User: The target is the nicotinamide riboside transporter PnuC from Porphyromonas: MDIIINFIAAHPIELLAALVNFIWIYFEYKASVWLWPVGVILPIFYAYLSWNAHFIGNIVINVYYFVTSLWGWYLWLRKGKAESDAEGIGNIPVKTLSISILTGIPLTAGMYFMFRNYSSLPWADGLATAISFIGMIWMARKYRQHWLCWIIANLISPFVFLRGGDSVSATVYFINAIAAIAGWFNWSRMMRKQQNLQTDLS

The starting binder is a nanobody: QVQLVESGGGLVQAGGSLRLSCVVSGSTSGPPRMGWYRQAPGKQRELVAAINRLGSTNYVDSVKGRFTISKDNAKKTVYLQMNSLKPEDTADYFCNLPLSEQQFGQVWGQGTQVTVSS

Predicted structure:
């Protein structure tokens, strides 16, 4: 008990950021437009933490998440008066998937270059960042495949953190990967329901 | 597994000097970006100084000109030279190693107490 209480008292901002992250995943799981306002808040917390720790690369990343959260919010509101938040969930077109993979390779290399003087594992950071950037775009477009981006990205981090001795952070990211698997199946179910409803009405 | 062990803290009179050391064990290369933080009683932990792989340094304004962060890659050690100490510098000092630049995983040392008497 004392170990848990001392940990909570020592890490209040990190725990708050983790709570907001889980609220964000919950809204994302439900395909709720409310994920985007929560998603705007989360980059602000991480930018604050990164500024105080002088993690310059992470500041750039959180600016990207802030901008893409505003854009995703606009897109989801613009589609807009849906009686169901699940409206518009679909599969990524093969052409878009191919373009995303082709752009992901130089993006990974560019992120490696950004991180190489700061990170213990710059290729892992570069790859996780590139996949997450692509995943944000796919989520804004309501492609259910964006959950696969989250699964992959969250499975990179636990192995890095376990190797470094941060078992608590590794556990959080492993839970996120499990939540991403659940999100994949739930968005797939919602997509099939919408397709069946359209067939029934026609 | 990476471990950080701080040493060099203690009691010192105002105007005095201390040198803190942080030994990094379990790393295969010299330390990447590392930092020194401090936490005074009743306050949040704050960054004091940071150093990257290339040796570039950053300092909080209250310690500029008084504190110097440095590293020895051969010994896998990061130092904080604290000169012209003030009672306001009294805190627990912690060494930090971020494990990722894009996500928040990190290693902390156990801390070393610095007490500056007036």
């Amino acid at each position: 008990m004392d170990i848990i209480i001392n940990f909570i008292a020592a890490h209040p901002i990190e725990l708050l950021a983790a709570l907001v992250n889980f609220i964000w995943i919950y809204f994302e799981y439900k395909a709720s437009v409310w994920l985007w306002p929560v998603g705007v808040i989360l980059p602000i917390f991480y930018a604050y933490l990164s500024w105080n720790a002088h993690f310059i690369g992470n500041i750039v990343i959180n600016v990207y998440y802030f901008v893409t959260s505003l854009w995703g919010w606009y897109l989801w509101l613009r589609k807009g008066k849906a009686e169901s938040d699940a409206e518009g969930i679909g599969n990524i077109p093969v052409k878009t998937l191919s373009i995303s993979i082709l752009t992901g390779i130089p993006l990974t290399a560019g992120m490696y270059f950004m991180f190489r003087n700061y990170s213990s594992l710059p290729w892992a950071d570069g790859l996780a960042t590139a996949i997450s950037f692509i995943g944000m775009i796919w989520m804004a477009r309501k492609y259910r495949q964006h959950w696969l981006c989250w699964i992959i990205a969250n499975l990179i981090s636990p192995f890095v953190f376990l190797r470094g001795g941060d078992s608590v952070s590794a556990t959080v990211y492993f839970i996120n990967a499990i939540a991403a698997i659940a999100g994949w199946f739930n968005w797939s179910r919602m997509m099939r329901k919408q397709q069946n409803l359209q067939t029934d009405l026609s | 597994q990476v471990q950080l062990v701080e040493s060099g803290g203690g009691l010192v009179q105002a105007g005095g000097s201390l040198r803190l050391s942080c030994v990094v064990s379990g790393s295969t290369s010299g330390p990447p970006r590392m930092g020194w933080y401090r936490q005074a009683p009743g306050k949040q932990r704050e960054l004091v100084a940071a150093i990257n792989r290339l040796g570039s340094t950053n300092y909080v304004d209250s310690v500029k000109g008084r504190f110097t962060i440095s590293k020895d890659n051969a010994k896998k050690t990061v130092y904080l030279q604290m000169n012209s100490l003030k009672p306001e510098d009294t805190a627990d000092y912690f060494c930090n190693l971020p494990l990722s630049e894009q996500q928040f995983g990190q290693v902390w040392g156990q801390g070393t107490q610095v007490t500056v008497s007036s």

Where does it sit?

Reply: Its CDR3 reaches among target helices carrying Y46, L49, D125, S157 and F161, while CDR1 and CDR2 meet the target's loops around H54 and N117 to S120. Numbering runs sequentially along each chain rather than following an antibody scheme. Every structure and outcome here is a computed prediction, with no experiment behind it.

User: Call the best design so far the parent, and compare each trial with it. What does F104Y do, in the binder's CDR3?

Reply: It makes the modelled interaction much weaker. F104 rests against target Y46 and L49, and the tyrosine variant has no reliable pose. The contacts don't explain why one added hydroxyl costs so much.

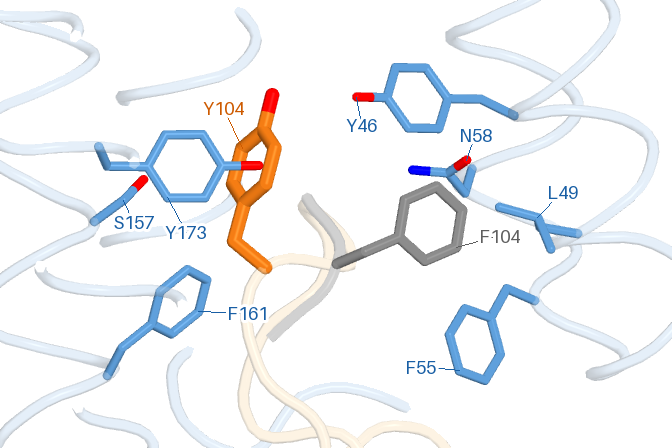
F104Y laid onto the parent's pose near target Y46, L49 and F55, with the old side chain gray, the new one orange and target residues blue. In every panel, a dashed line is a polar contact in that particular model; some don't hold up in repeat predictions, and the text doesn't count them.

User: And S100K, in the same loop?

Reply: The predicted interaction weakens sharply. S100 hydrogen-bonds to target D125 and touches F161. Lysine could in principle pair with that aspartate, but no convincing complex forms, perhaps because it is too long.

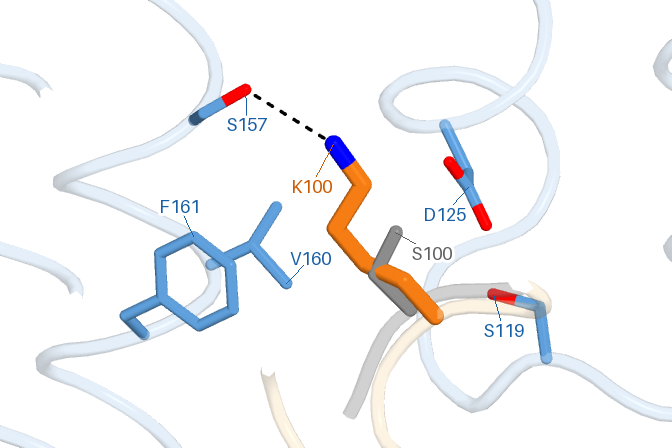
S100K with target S119, D125 and F161.

User: What about P98A, also in CDR3?

Reply: Modelled binding is far weaker. P98 lies against target F55, and with alanine the nanobody cannot be placed with confidence. The proline ring may both supply that contact and hold the loop in shape.

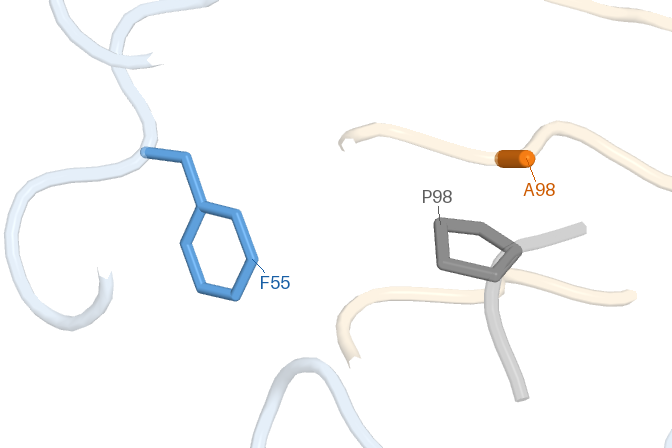
P98A beside target F55.

User: How do Q103F and F104Y fare together?

Reply: The modelled interaction gets stronger, and this becomes the parent. Q103 hydrogen-bonds to target S157 and touches Y173; phenylalanine gives up the bond but nestles among A128, S157, V160, F161 and Y173, a largely nonpolar pocket suited to a ring. Y104 keeps target Y46 and L49 and adds F55. Binder V2 and P98 gain backbone bonds to target R163 and S120, while R33 loses one to Y118. Since F104Y alone weakens the prediction, its effect seems to depend on its neighbour, though Q103F is not tested separately.

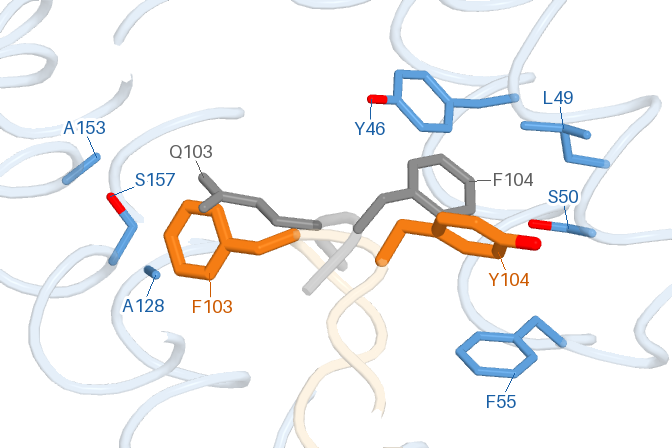
Q103F and F104Y with target Y46, L49, F55, A128 and S157.

User: What happens with S29H in CDR1 plus S100D?

Reply: Predicted binding drops steeply, leaving no trustworthy pose. Binder S29 only grazes target S120, whereas S100 bonds to D125. An aspartate there might repel D125, but the two substitutions cannot be separated.

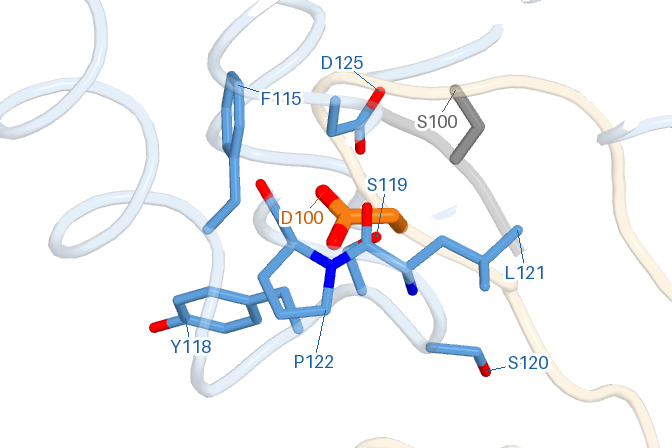
S100D laid onto the parent's pose near target S119 and D125.

User: And N52K in CDR2 with F103W?

Reply: Together they leave the modelled interaction much weaker. Binder N52 just brushes target Y118, while F103 occupies the pocket by F161 and Y173. The variant's placement is uncertain; either tryptophan's bulk or lysine's length and charge could be responsible.

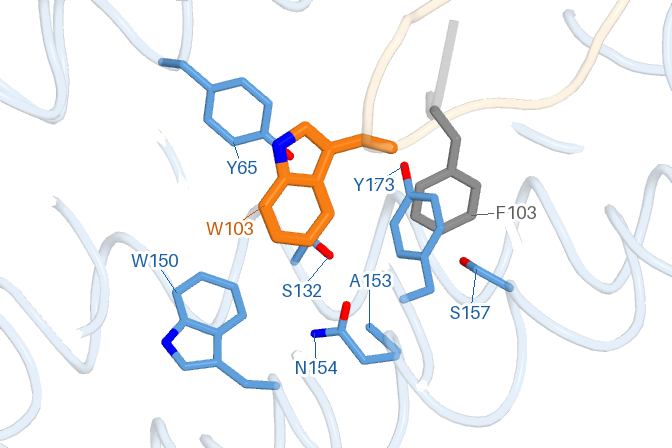
F103W among target Y65, A153, S157 and Y173.

User: What does Q102Y do, in CDR3?

Reply: It greatly weakens the predicted interaction. In this parent, Q102 hydrogen-bonds to target Y65, T129 and S132, and through its backbone to D125. Tyrosine yields no dependable pose, probably because a rigid ring cannot reproduce the slender amide's bonds to those hydroxyls.

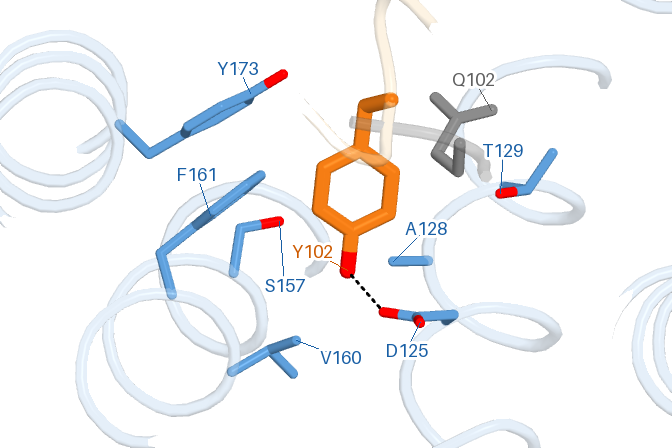
Q102Y with target D125, A128 and T129.

User: How about L99P with E101R, both in CDR3?

Reply: The modelled interaction is far weaker, with no settled arrangement. L99's backbone bonds to target S119, S120 and L121, and proline lacks a backbone NH to donate. E101 lies among target F55, F115 and Y118 and bonds to the backbone of G57 and N58, where arginine may fit poorly. Either could do the damage.

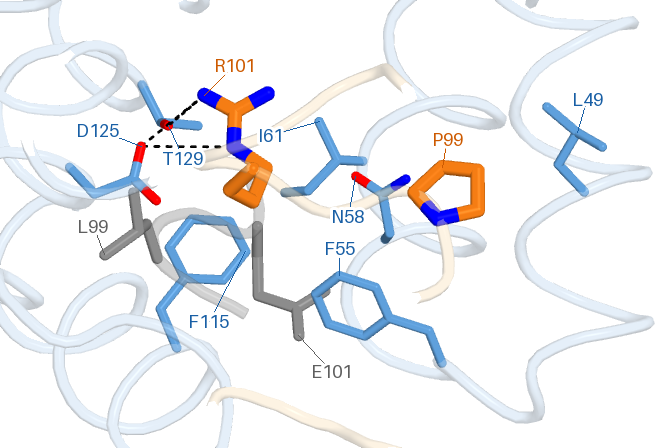
L99P and E101R with target F55, N58, F115 and D125.

User: And R33T in CDR1 with S100K?

Reply: Again, predicted binding is much weaker, and the complex is poorly defined. Binder R33 bonds to the backbone of target A53 and H54 and touches Y118, a span threonine is probably too short for. But S100K, which replaces the serine bonded to D125, is already damaging alone in the starting design, so this says little about R33T.

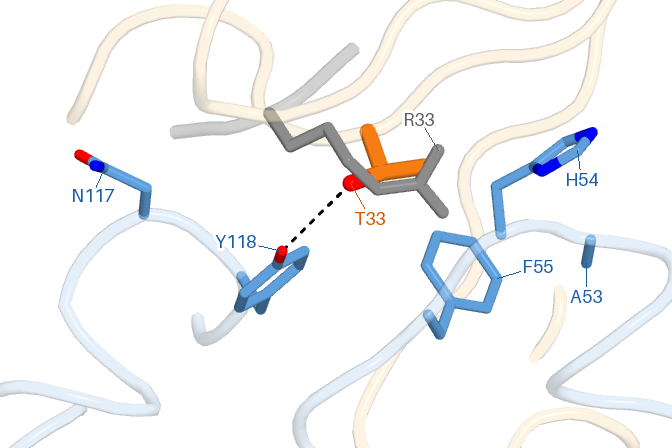
R33T with target A53, H54 and Y118.

User: What about E101H?

Reply: A large loss in modelled strength follows. Histidine replaces the glutamate that bonds to the backbone of target G57 and N58, and no credible pose emerges. It may give up those bonds without making enough contact with the surrounding aromatic rings to compensate.

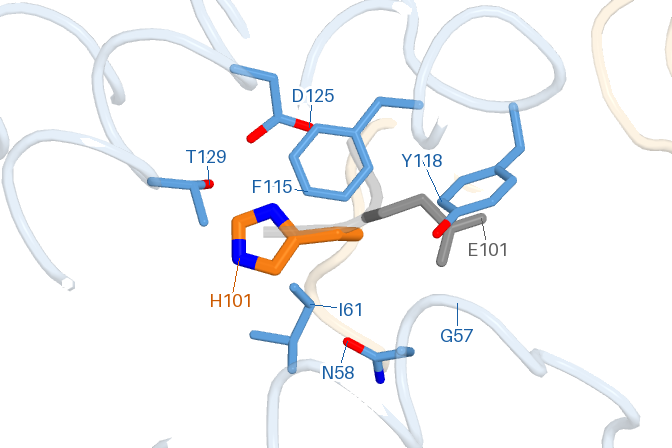
E101H among target G57, N58, F115 and Y118.

User: How do F103M and Y104F fare?

Reply: The modelled interaction gets much weaker. M103 retains target S157 and F161 but loses A128, V160 and Y173. F104 keeps only L49, letting go of Y46 and F55. Backbone bonds from binder P98 to target S120 and from Q102 to D125 also disappear. The loop appears less well seated, though neither substitution can be singled out.

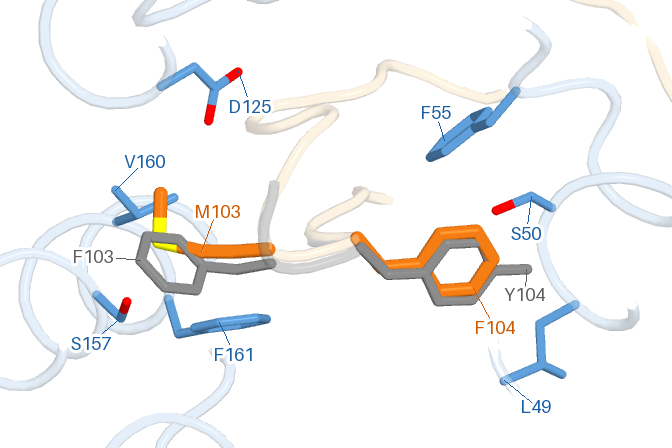
F103M and Y104F with target L49, F55, S157 and F161.

User: And the binder's N58D, in CDR2, with F103G?

Reply: Predicted strength is essentially unchanged, so the parent stays. Binder N58 hardly reaches target H54, whereas D58 hydrogen-bonds to it. Glycine gives up the ring's pocket contacts, but its backbone bonds to the target's N58, and contacts shift elsewhere. Gains may offset losses; evidently F103 is not indispensable in this combination.

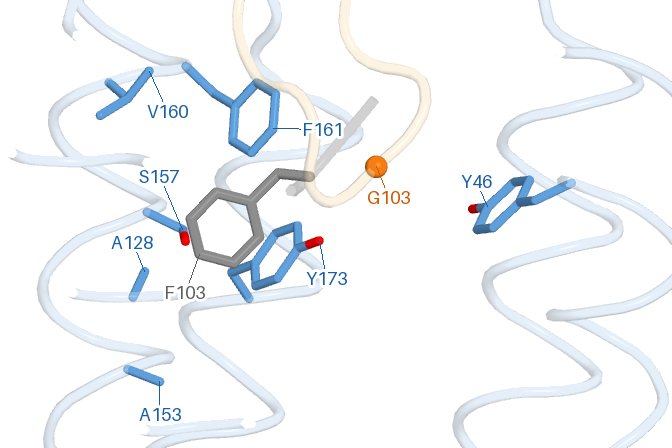
F103G with target A128, S157, F161 and Y173.

User: What do E101R and Q102K do?

Reply: They weaken the modelled interaction severely, and the nanobody's position is unresolved. They replace the side chains bonded to the backbone of target G57 and N58 and to Y65, T129 and S132. Adjacent positive charges may be hard to bury between these helices, even near D125.

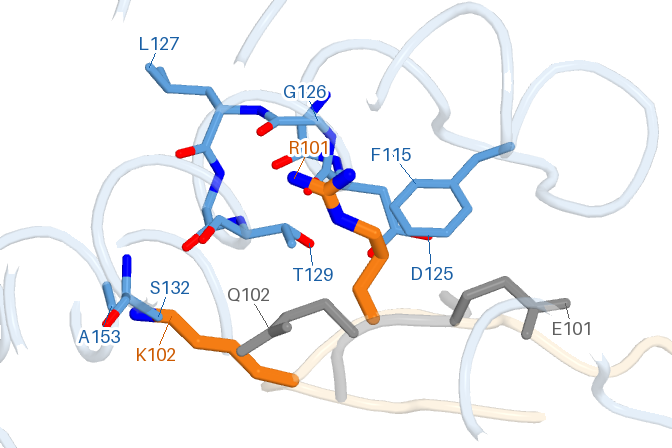
E101R and Q102K laid onto the parent's pose near target F115, D125, T129 and S132.

User: And S100T with Q102R?

Reply: Binding is predicted to be far weaker, without a reliable pose. Threonine keeps a hydroxyl that could bond to target D125 but adds a methyl, while arginine may overfill Q102's polar niche by T129 and S132. Their separate effects are unknown.

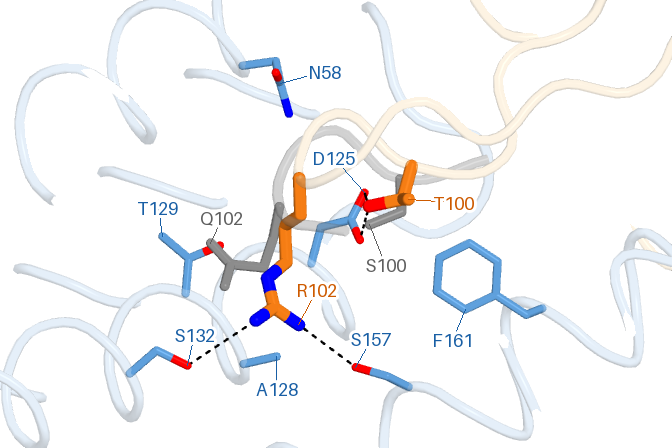
S100T and Q102R with target D125, T129 and S132.

User: What about the binder's N52T?

Reply: The modelled interaction strengthens, and T52 is carried forward. Where asparagine only skims target Y118, threonine hydrogen-bonds to N117 and sits against both residues. Binder R53 and L54 gain backbone bonds to N117, and R33 regains its bond to Y118, although L99 loses one to S120. The compact side chain seems to let CDR2 settle against this loop.

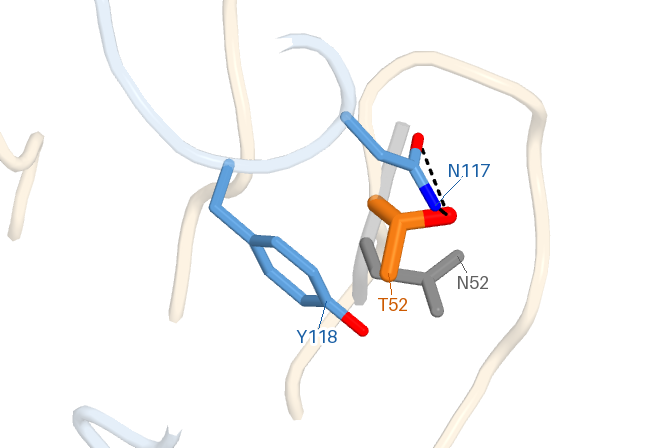
N52T beside target N117 and Y118.

User: What does E101Y do?

Reply: It gives a stronger modelled interaction and becomes the parent. Tyrosine loses glutamate's side-chain bonds to target G57 and N58, but keeps the backbone bonds to N58 and D125. It still touches F55, G57 and F115 and adds Y118 and S119, while binder Y104 now reaches target N58. A large neutral ring plausibly suits this aromatic pocket better than a buried charge or the smaller histidine.

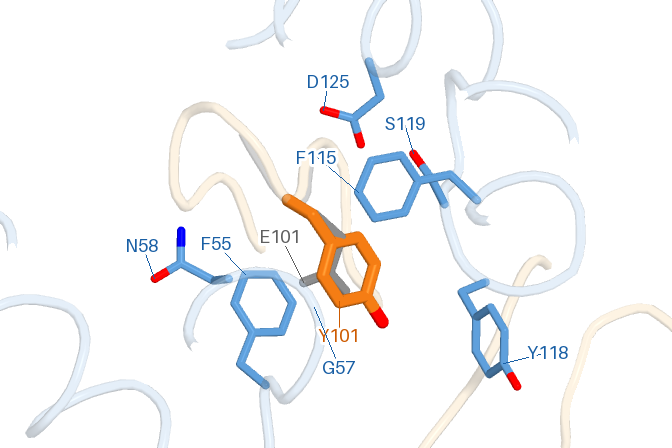
E101Y with target F55, G57, F115, Y118 and S119.

User: And R53H in CDR2 with L99S?

Reply: The predicted interaction becomes much weaker, with no clear pose. Binder R53 bonds to the backbone of target R116 and S119, which histidine may be too short to reach. L99 bonds through its backbone to S119 and touches G164, a contact serine would probably lose. Either or both may matter.

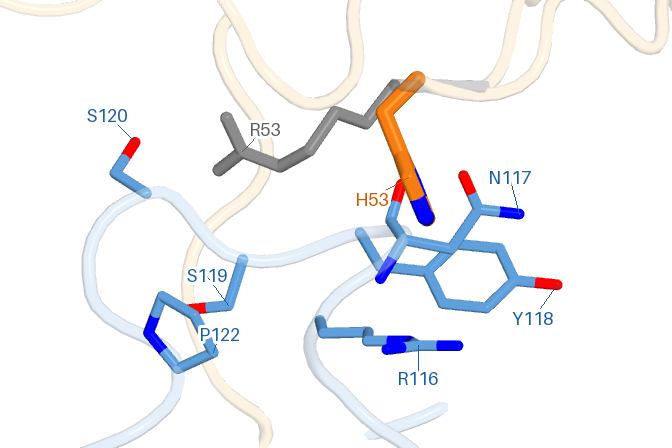
R53H laid onto the parent's pose near target R116, N117 and S119.

User: Which design comes out best overall?

Reply: The one carrying N52T, E101Y, Q103F and F104Y. Its interface is confidently predicted, and its modelled interaction is far stronger than the starting design's.

Its sequence is: QVQLVESGGGLVQAGGSLRLSCVVSGSTSGPPRMGWYRQAPGKQRELVAAITRLGSTNYVDSVKGRFTISKDNAKKTVYLQMNSLKPEDTADYFCNLPLSYQFYGQVWGQGTQVTVSS

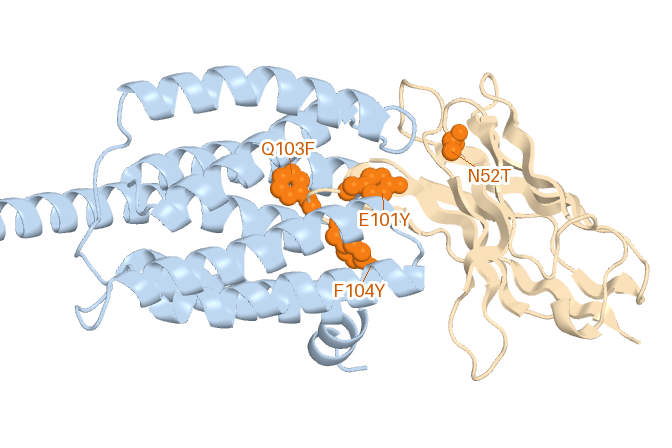
The whole final complex, with the target pale blue, the binder pale orange and side chains that differ from the start as orange spheres.

User: What does this target want from a binder?

Reply: The predictions favor a CDR3 with polar anchors between rings. Binder P98 covers target F55, a small S100 bonds to D125, and Q102 reaches Y65, T129 and S132. Tyrosine at 101 suits the pocket of target F55, F115 and Y118. F103 and Y104 work as a pair, facing F161 and Y173, and Y46 and L49, respectively, though glycine at 103 is tolerated alongside binder D58. In CDR2, a compact T52 and a long R53 hold the target's loop around N117.

They argue against alanine at binder position 98, lysine at 100, histidine at 101, tyrosine at 102, and Y104 with glutamine still at 103. Every variant adding lysine or arginine to CDR3 is predicted to bind far more weakly despite the nearby D125, although most carry a second substitution that may share the blame.